# Substitutions in a nanobody against FliT

Target, flagellar protein FliT: MEGVDALLKRYSELLDDVIDAISHSDLDKVSKYVLVLQDVITLIAQELEEHPEEKHKHADTVKVIHEKQQKIISLLELQAQDLLREVEETTNTYQARKTYEQNKGIR

Starting nanobody, numbered sequentially along the chain: EVQLVESGGGQVETGGSLRLSCQASGSILSLRFMAWFRQRPGKEREFVATILSRDDITTYGSSVKGRFTISRDNAKSTVYLQMNSLKPEDTAVYYCYAASRYSDSWGQGTQVTVSS

Here is the predicted structure of the unmutated complex.
Amino acid sequence: MEGVDALLKRYSELLDDVIDAISHSDLDKVSKYVLVLQDVITLIAQELEEHPEEKHKHADTVKVIHEKQQKIISLLELQAQDLLREVEETTNTYQARKTYEQNKGIR
Amino acid sequence: EVQLVESGGGQVETGGSLRLSCQASGSILSLRFMAWFRQRPGKEREFVATILSRDDITTYGSSVKGRFTISRDNAKSTVYLQMNSLKPEDTAVYYCYAASRYSDSWGQGTQVTVSS
Repeated sequence: MEGVDALLKRYSELLDDVIDAISHSDLDKVSKYVLVLQDVITLIAQELEEHPEEKHKHADTVKVIHEKQQKIISLLELQAQDLLREVEETTNTYQARKTYEQNKGIR
Repeated sequence: EVQLVESGGGQVETGGSLRLSCQASGSILSLRFMAWFRQRPGKEREFVATILSRDDITTYGSSVKGRFTISRDNAKSTVYLQMNSLKPEDTAVYYCYAASRYSDSWGQGTQVTVSS
């Protein structure tokens, strides 16, 4: 199926761009790509449902796509963990400063 | 880096039609996709439609599907958004977006106002 082949090829290319954008912390670009990717995967699912005989033809490509999706999830989790650590450090610093200032002000 | 210029915005009554254009400064065949987003008053930018630059693959946001059509003219490096059956809820600034492997670009936006 030429339509499914093209959809899968473009989906996989867009995933590569997302992986690269995450690696450069360009999450704004990622958010735009995700919207497009959500629609393209819907079209892929529709084509495979209408032509179930095509599923085995694309099994290897689907596996590569799944691996890329898992890579994206892992990269985003690492970014989220880094952000959470920074928030905790900032919160701890603010609370320590606030306690110190309150103790000085008791005087 | 691709420059994008939108045109075709304006005021139209409910049920009317408008056609937006987005001209790119270079070949659109080197891009991954071009898309339209819009920002309604008091809302964040939202996806409207996309066209992948090397295929006839198009996608649409649920609120515009069946009413809007995205297309391209590769020779003119231009993407179009045909907007039919317009509603007051379609009132927004419409932005053209272009993505490549290495960069992305936004147009300045064009205002569409749909009056009751």

All structures and outcomes here are computed from predicted interfaces rather than measured.

## Trial 1: R54L

Problem: Binder R54, in CDR2, sits near the like-charged target R10. After R54L, does the nanobody bind more or less avidly?

Solution: Less avidly, the prediction says, so the starting design stays. L54 packs against target R10, while binder F37 loses target L35 and binder I57 loses target A6. Removing an apparent repulsion need not help.

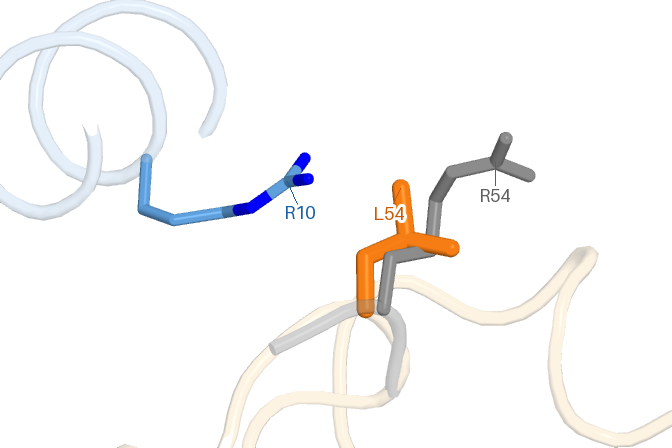
R54L beside target R10, with the old side chain gray, the new one orange and target residues blue. Here and below, any dashes link polar atoms that lie close in one sampled model; the text goes by what most predictions agree on, which may be fewer bonds.

## Trial 2: R101D

Problem: In CDR3, R101 rests against target D17 and makes a backbone hydrogen bond to target K29. Which binds more tightly, R101D or the best design so far?

Solution: The best design so far, by a wide predicted margin. The variant cannot be placed reliably, perhaps because aspartate repels target D17.

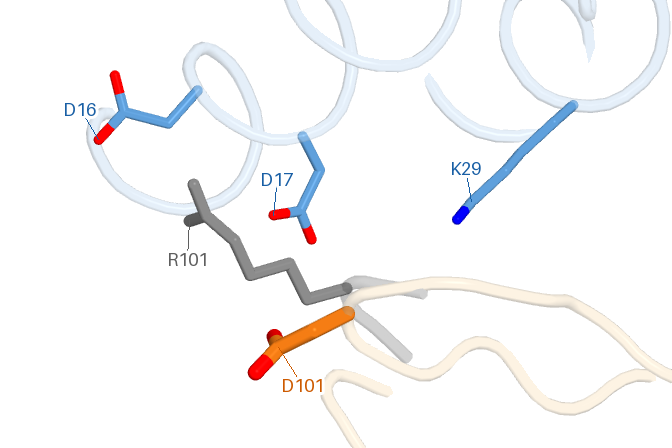
R101D overlaid on the earlier pose, near target D16, D17 and K29.

## Trial 3: F33Y and I57N

Problem: F33 in CDR1 touches target L14, Y33 and V36; I57 in CDR2 touches target A6, L7 and R10. Would F33Y with I57N be worth keeping?

Solution: No, predicted binding declines sharply, and no dependable pose emerges. Both substitutions add polarity against largely nonpolar surfaces, so either could be responsible.

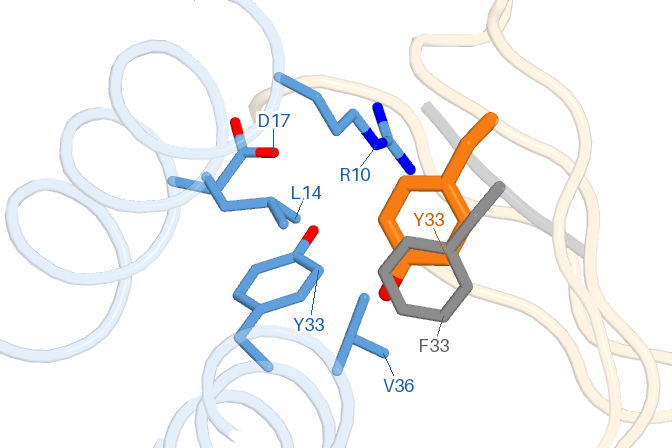
F33Y among target L14, Y33 and V36.

## Trial 4: R101N and S103W

Problem: Binder R101 contacts target D17 and K29, while its CDR3 neighbour S103 only grazes that lysine. How would a binder carrying R101N and S103W fare?

Solution: Likely far worse than the best design so far, with an uncertain pose. Losing arginine's reach and charge may matter, as may the added bulk of tryptophan.

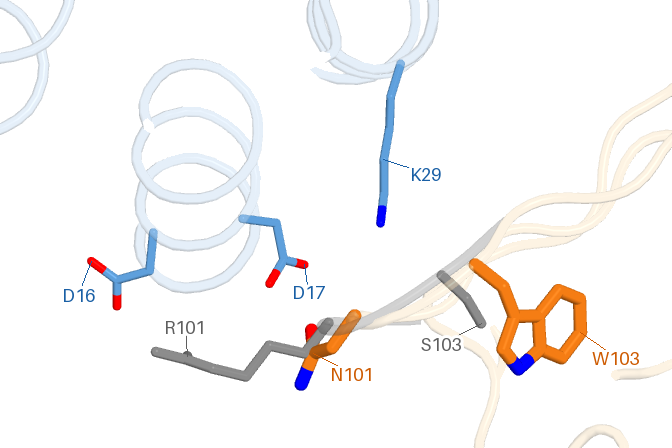
R101N and S103W near target D16, D17 and K29.

## Trial 5: Y97L and S100Y

Problem: In CDR3, Y97 lies against target K32, and S100 makes backbone hydrogen bonds to target K29 and Y33. Does Y97L with S100Y bind more tightly?

Solution: No; predicted binding is much weaker, with no convincing placement. Tyrosine might crowd the backbone bonds, or leucine might cover the lysine poorly.

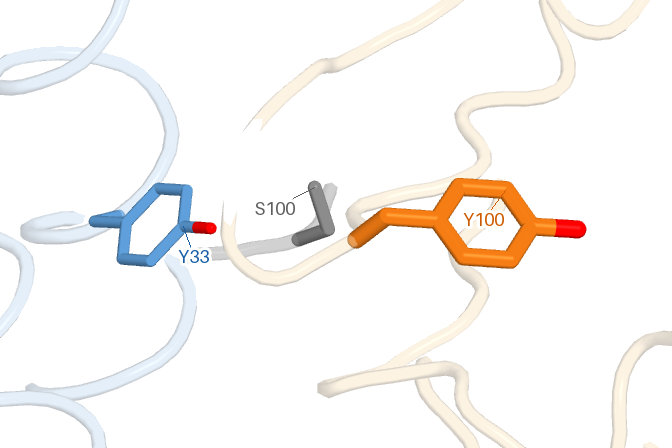
S100Y beside target Y33.

## Trial 6: R32K

Problem: R32 in CDR1 forms salt bridges with target E13 and D17. Which word fits binding after R32K: stronger or weaker?

Solution: Weaker, by far, in a prediction that leaves the pose unsettled. Lysine keeps the charge, so arginine's broad, forked tip is probably what spans the two acids.

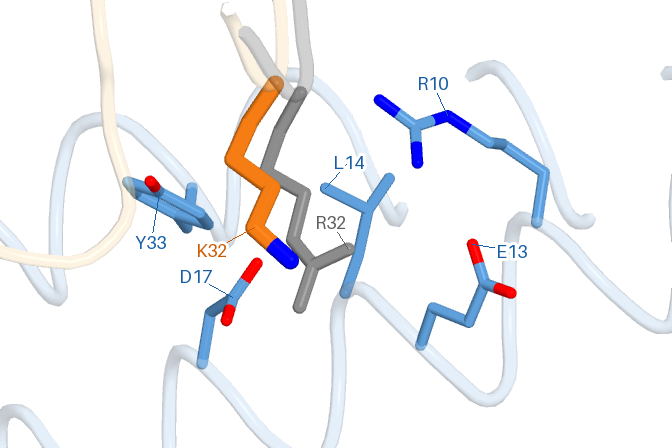
R32K near target E13, L14 and D17.

## Trial 7: L52M and D55Y

Problem: In CDR2, L52 and D55 both touch target R10, with D55 forming a salt bridge. After L52M and D55Y, is binding more or less avid?

Solution: Less avid, as modelled. M52 adds target V36 and V40, while Y55 touches target E2, A6 and R10 and hydrogen-bonds to the A6 backbone. The extra packing may not repay the lost salt bridge.

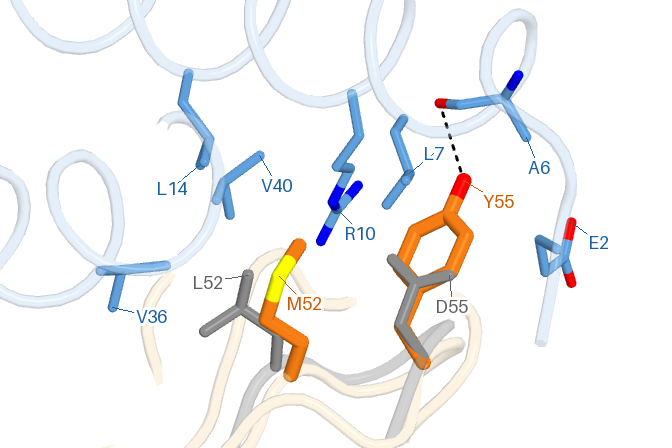
L52M and D55Y near target A6, R10, V36 and V40, with the old binder overlaid on the new pose.

## Trial 8: D55F and D104Q

Problem: Binder D55 pairs with target R10; D104 in CDR3 touches target K29 near the acidic D26 and D28. Which binds more tightly, D55F with D104Q or the best design so far?

Solution: The best design so far is predicted to bind much more tightly. The variant's pose is unresolved; removing two acids beside basic target residues may be why.

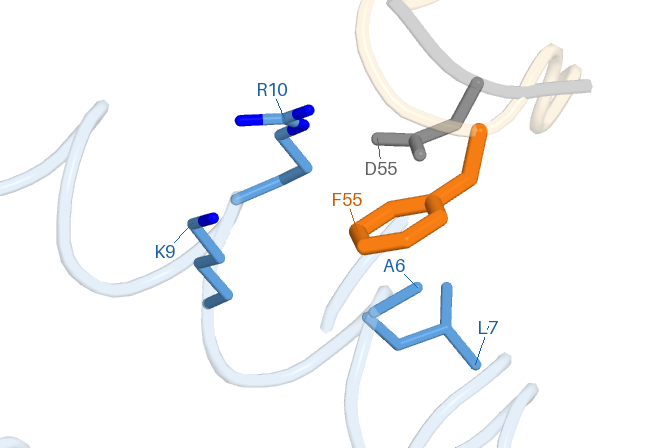
D55F overlaid on the earlier pose, near target A6, L7, K9 and R10.

## Trial 9: D55N

Problem: D55N swaps the binder acid paired with target R10 for a similarly sized amide. Would it be worth adopting?

Solution: No, predicted binding declines and the placement becomes doubtful. With shape nearly preserved, the missing charge is the likely cause.

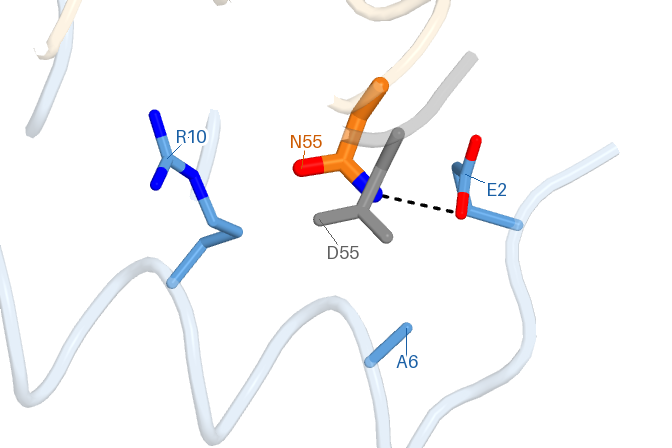
D55N near target E2, A6 and R10.

## Trial 10: D55E and Y102W

Problem: Binder D55 bridges to target R10, and Y102 in CDR3 just brushes target K29. How would the nanobody fare with D55E and Y102W?

Solution: Likely better, and both substitutions carry forward. E55 keeps the salt bridge and reaches target E2, while W102 stays peripheral. Binder F33 trades target L14 for K32. The longer acid may fit better, though this trial cannot divide the credit.

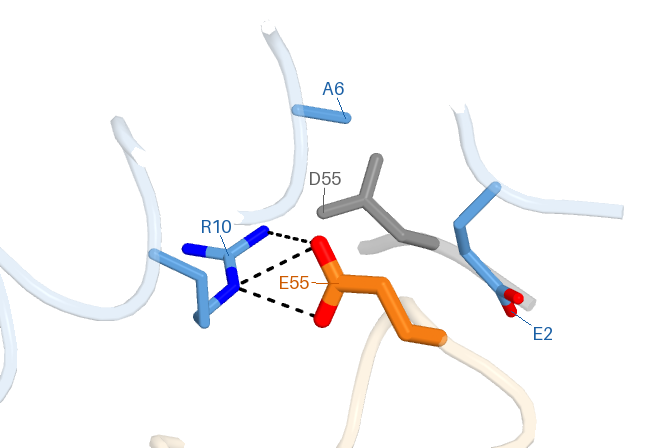
D55E near target E2, A6 and R10.

## Trial 11: R32L and R101E

Problem: Binder R32 bridges target E13 and D17 and touches L14; binder R101 meets target D17 and K29. Does R32L with R101E bind more tightly than the best design so far?

Solution: No; computed binding is far weaker, without a trustworthy pose. Replacing two arginines with a hydrocarbon and an acid probably mismatches this acidic patch.

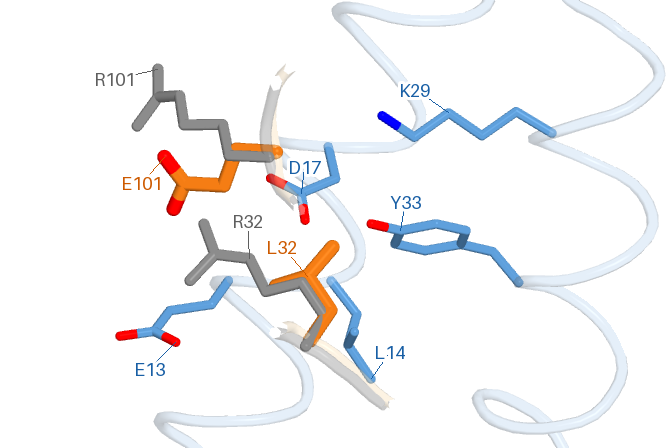
R32L and R101E overlaid on the earlier pose, near target E13, D17 and K29.

## Trial 12: L52M and W102G

Problem: Binder L52 sits against target R10 and V36, and binder W102 skims target K29. Is binding stronger or weaker with L52M and W102G?

Solution: Much weaker, by prediction. M52 adds target L14, but binder R101 loses target D17. Glycine may loosen CDR3, although methionine, also present in trial 7, could share the blame.

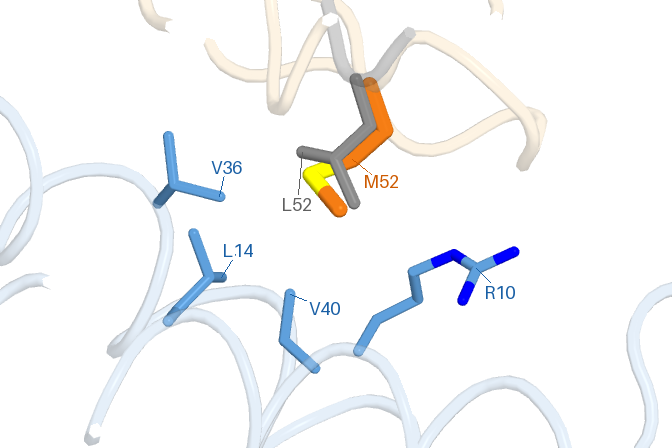
L52M among target R10, L14, V36 and V40.

## Trial 13: R54Y and D56S

Problem: In CDR2, R54 lies near target R10, and D56 makes a backbone hydrogen bond to target E2. After R54Y and D56S, does the nanobody bind more or less avidly?

Solution: Far less avidly, the model suggests. Both new residues hardly reach those partners, and binder R101 loses target D17. The missing hydrogen bond may contribute.

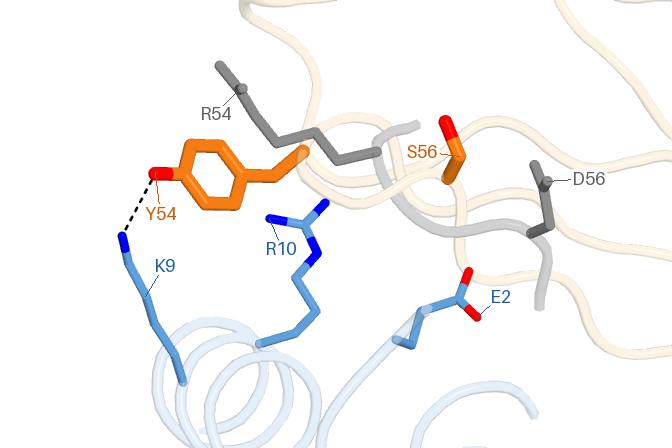
R54Y and D56S near target E2, K9 and R10.

## Trial 14: R32H and I57Y

Problem: Binder R32 pairs with target E13 and D17, and binder I57 now touches target L7 and L43. Compare R32H plus I57Y with the best design so far: which holds more tightly?

Solution: The best design so far, by a large computed margin. H32 hydrogen-bonds to target D17, and Y57 lies against target D39, V40 and L43, bonding to the D39 backbone. These contacts probably cannot replace arginine's salt bridges.

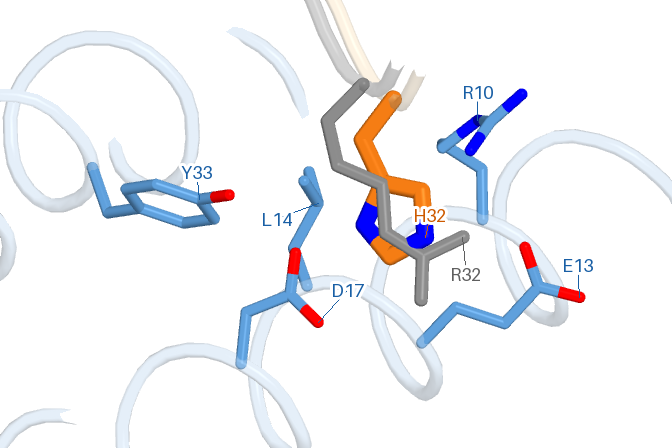
R32H near target E13, L14 and D17.

## Trial 15: L52F and D104E

Problem: Binder L52 touches target R10 and V36, while binder D104 sits near target D26 and D28. Would L52F with D104E be worth keeping?

Solution: Yes, predicted binding improves, and both carry forward. F52 spreads across target R10, L14, V36 and V40; E104 touches target K29 and is no longer near D28. Fuller packing, reduced repulsion or both could explain the gain.

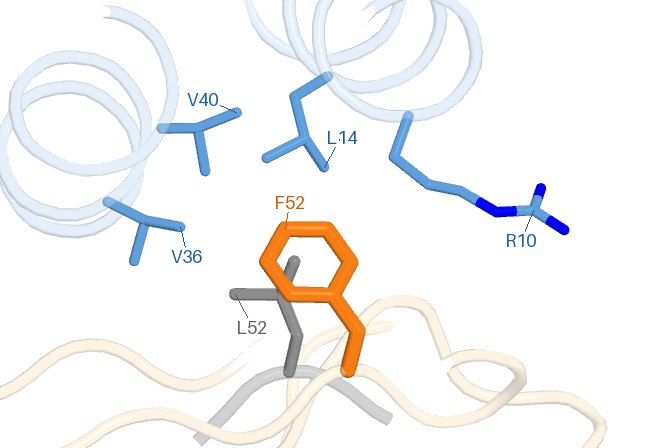
L52F among target R10, L14, V36 and V40.

## Trial 16: L31F

Problem: L31 in CDR1 makes no consistent contact with the target. Were the binder to carry L31F, how would it fare?

Solution: Likely better than the best design so far, so L31F is kept. F31 also lacks a steady partner, but binder E104 gains a salt bridge with target K32. The effect seems indirect, and the contacts do not show how it arises.

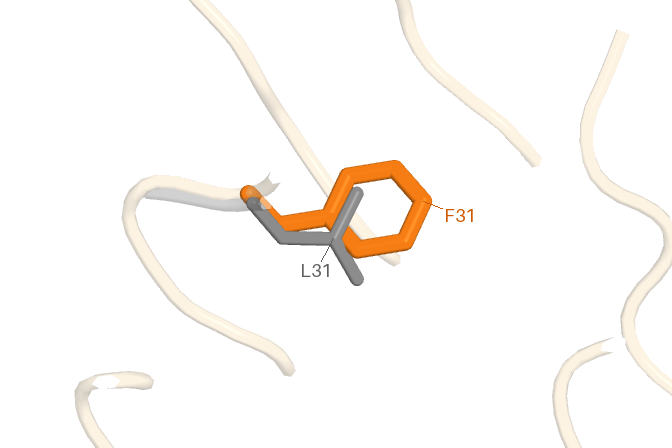
L31F, with no target residue close enough to draw.

## Trial 17: E104T

Problem: Binder E104 pairs with target K32 and touches K29, but remains near target D26. Does E104T bind more tightly?

Solution: No; binding is expected to be far weaker, and the pose is unclear. Short, neutral threonine cannot make the salt bridge, which probably outweighs any relief of repulsion.

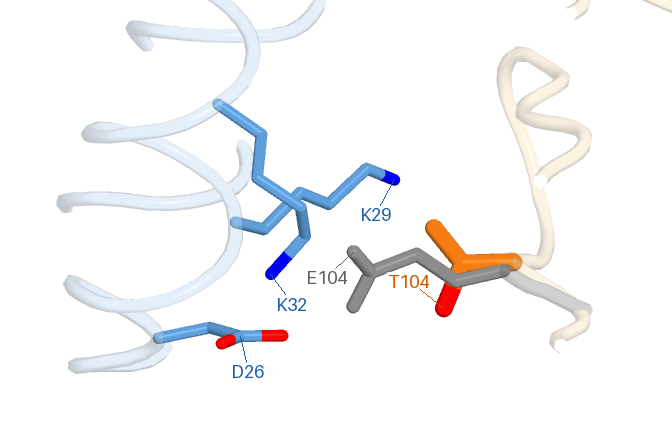
E104T overlaid on the earlier pose, near target D26, K29 and K32.

## Trial 18: Y97F and S103Y

Problem: Binder Y97 rests on target K32, and binder S103 grazes target K29. Pick the word for binding with Y97F and S103Y: stronger or weaker?

Solution: Weaker, and greatly so in the prediction. F97 still meets target K32, while Y103 finds no lasting partner. The contacts leave this drop unexplained.

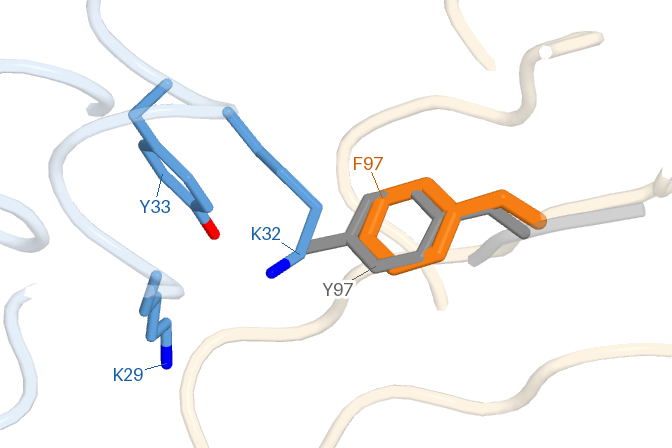
Y97F near target K29, K32 and Y33.

## Trial 19: F52L and W102S

Problem: Binder F52 covers target R10, L14, V36 and V40; binder W102 brushes target D20 and K29. After F52L and W102S, is binding more or less avid?

Solution: Apparently neither; predicted binding is about the same, so the best design so far stays. L52 keeps only target V36, and S102 grazes target K29. New packing by binder R32, F33 and F47 may compensate, and neither replaced aromatic appears indispensable.

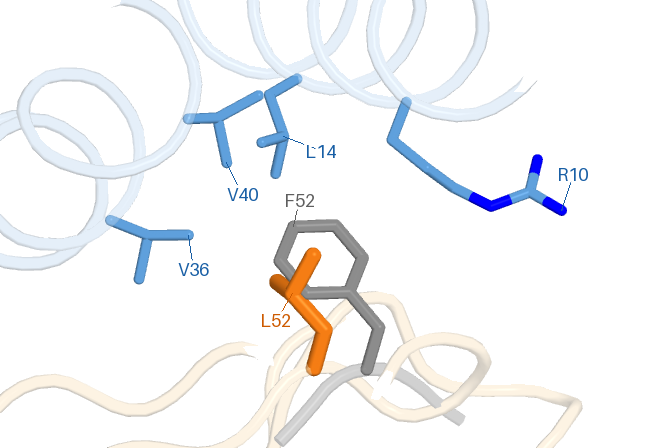
F52L among target R10, L14, V36 and V40.

## The design with L31F, L52F, D55E, Y102W and D104E

The overall best design, predicted to bind far better than the start: EVQLVESGGGQVETGGSLRLSCQASGSILSFRFMAWFRQRPGKEREFVATIFSREDITTYGSSVKGRFTISRDNAKSTVYLQMNSLKPEDTAVYYCYAASRWSESWGQGTQVTVSS

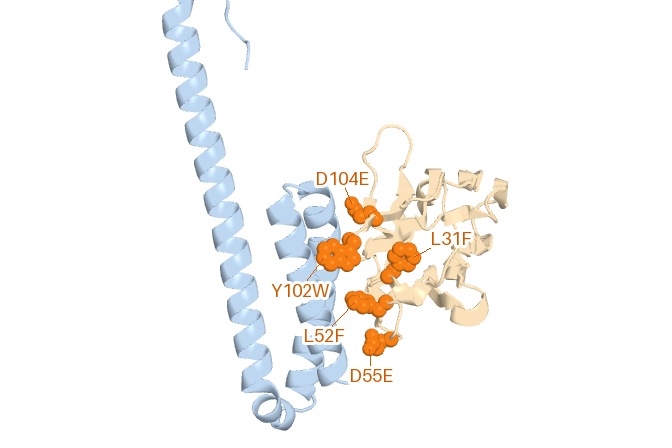
The final complex, with the target pale blue, the binder pale orange and substituted side chains as orange spheres.

What does FliT want from a binder? The predictions favor matched charges with enough reach: arginine at binder 32 for target E13 and D17, arginine at binder 101 beside target D17, and acids at binder 55 and 104, both glutamate in the best design, for target R10 and K32.

Between these, they favor nonpolar packing around target L14 and V36, from binder F33 and phenylalanine or leucine at 52. Binder I57, Y97 and S100 seem worth preserving, though each was changed only alongside another substitution. Phenylalanine at binder 31 appears to help indirectly.

The predictions discourage neutralizing or reversing the paired charges, treating lysine as equivalent to binder R32, and replacing binder R54 merely because a like charge lies nearby. Less certainly, they also discourage methionine at binder 52, glycine at 102 and bulky aromatics at 103.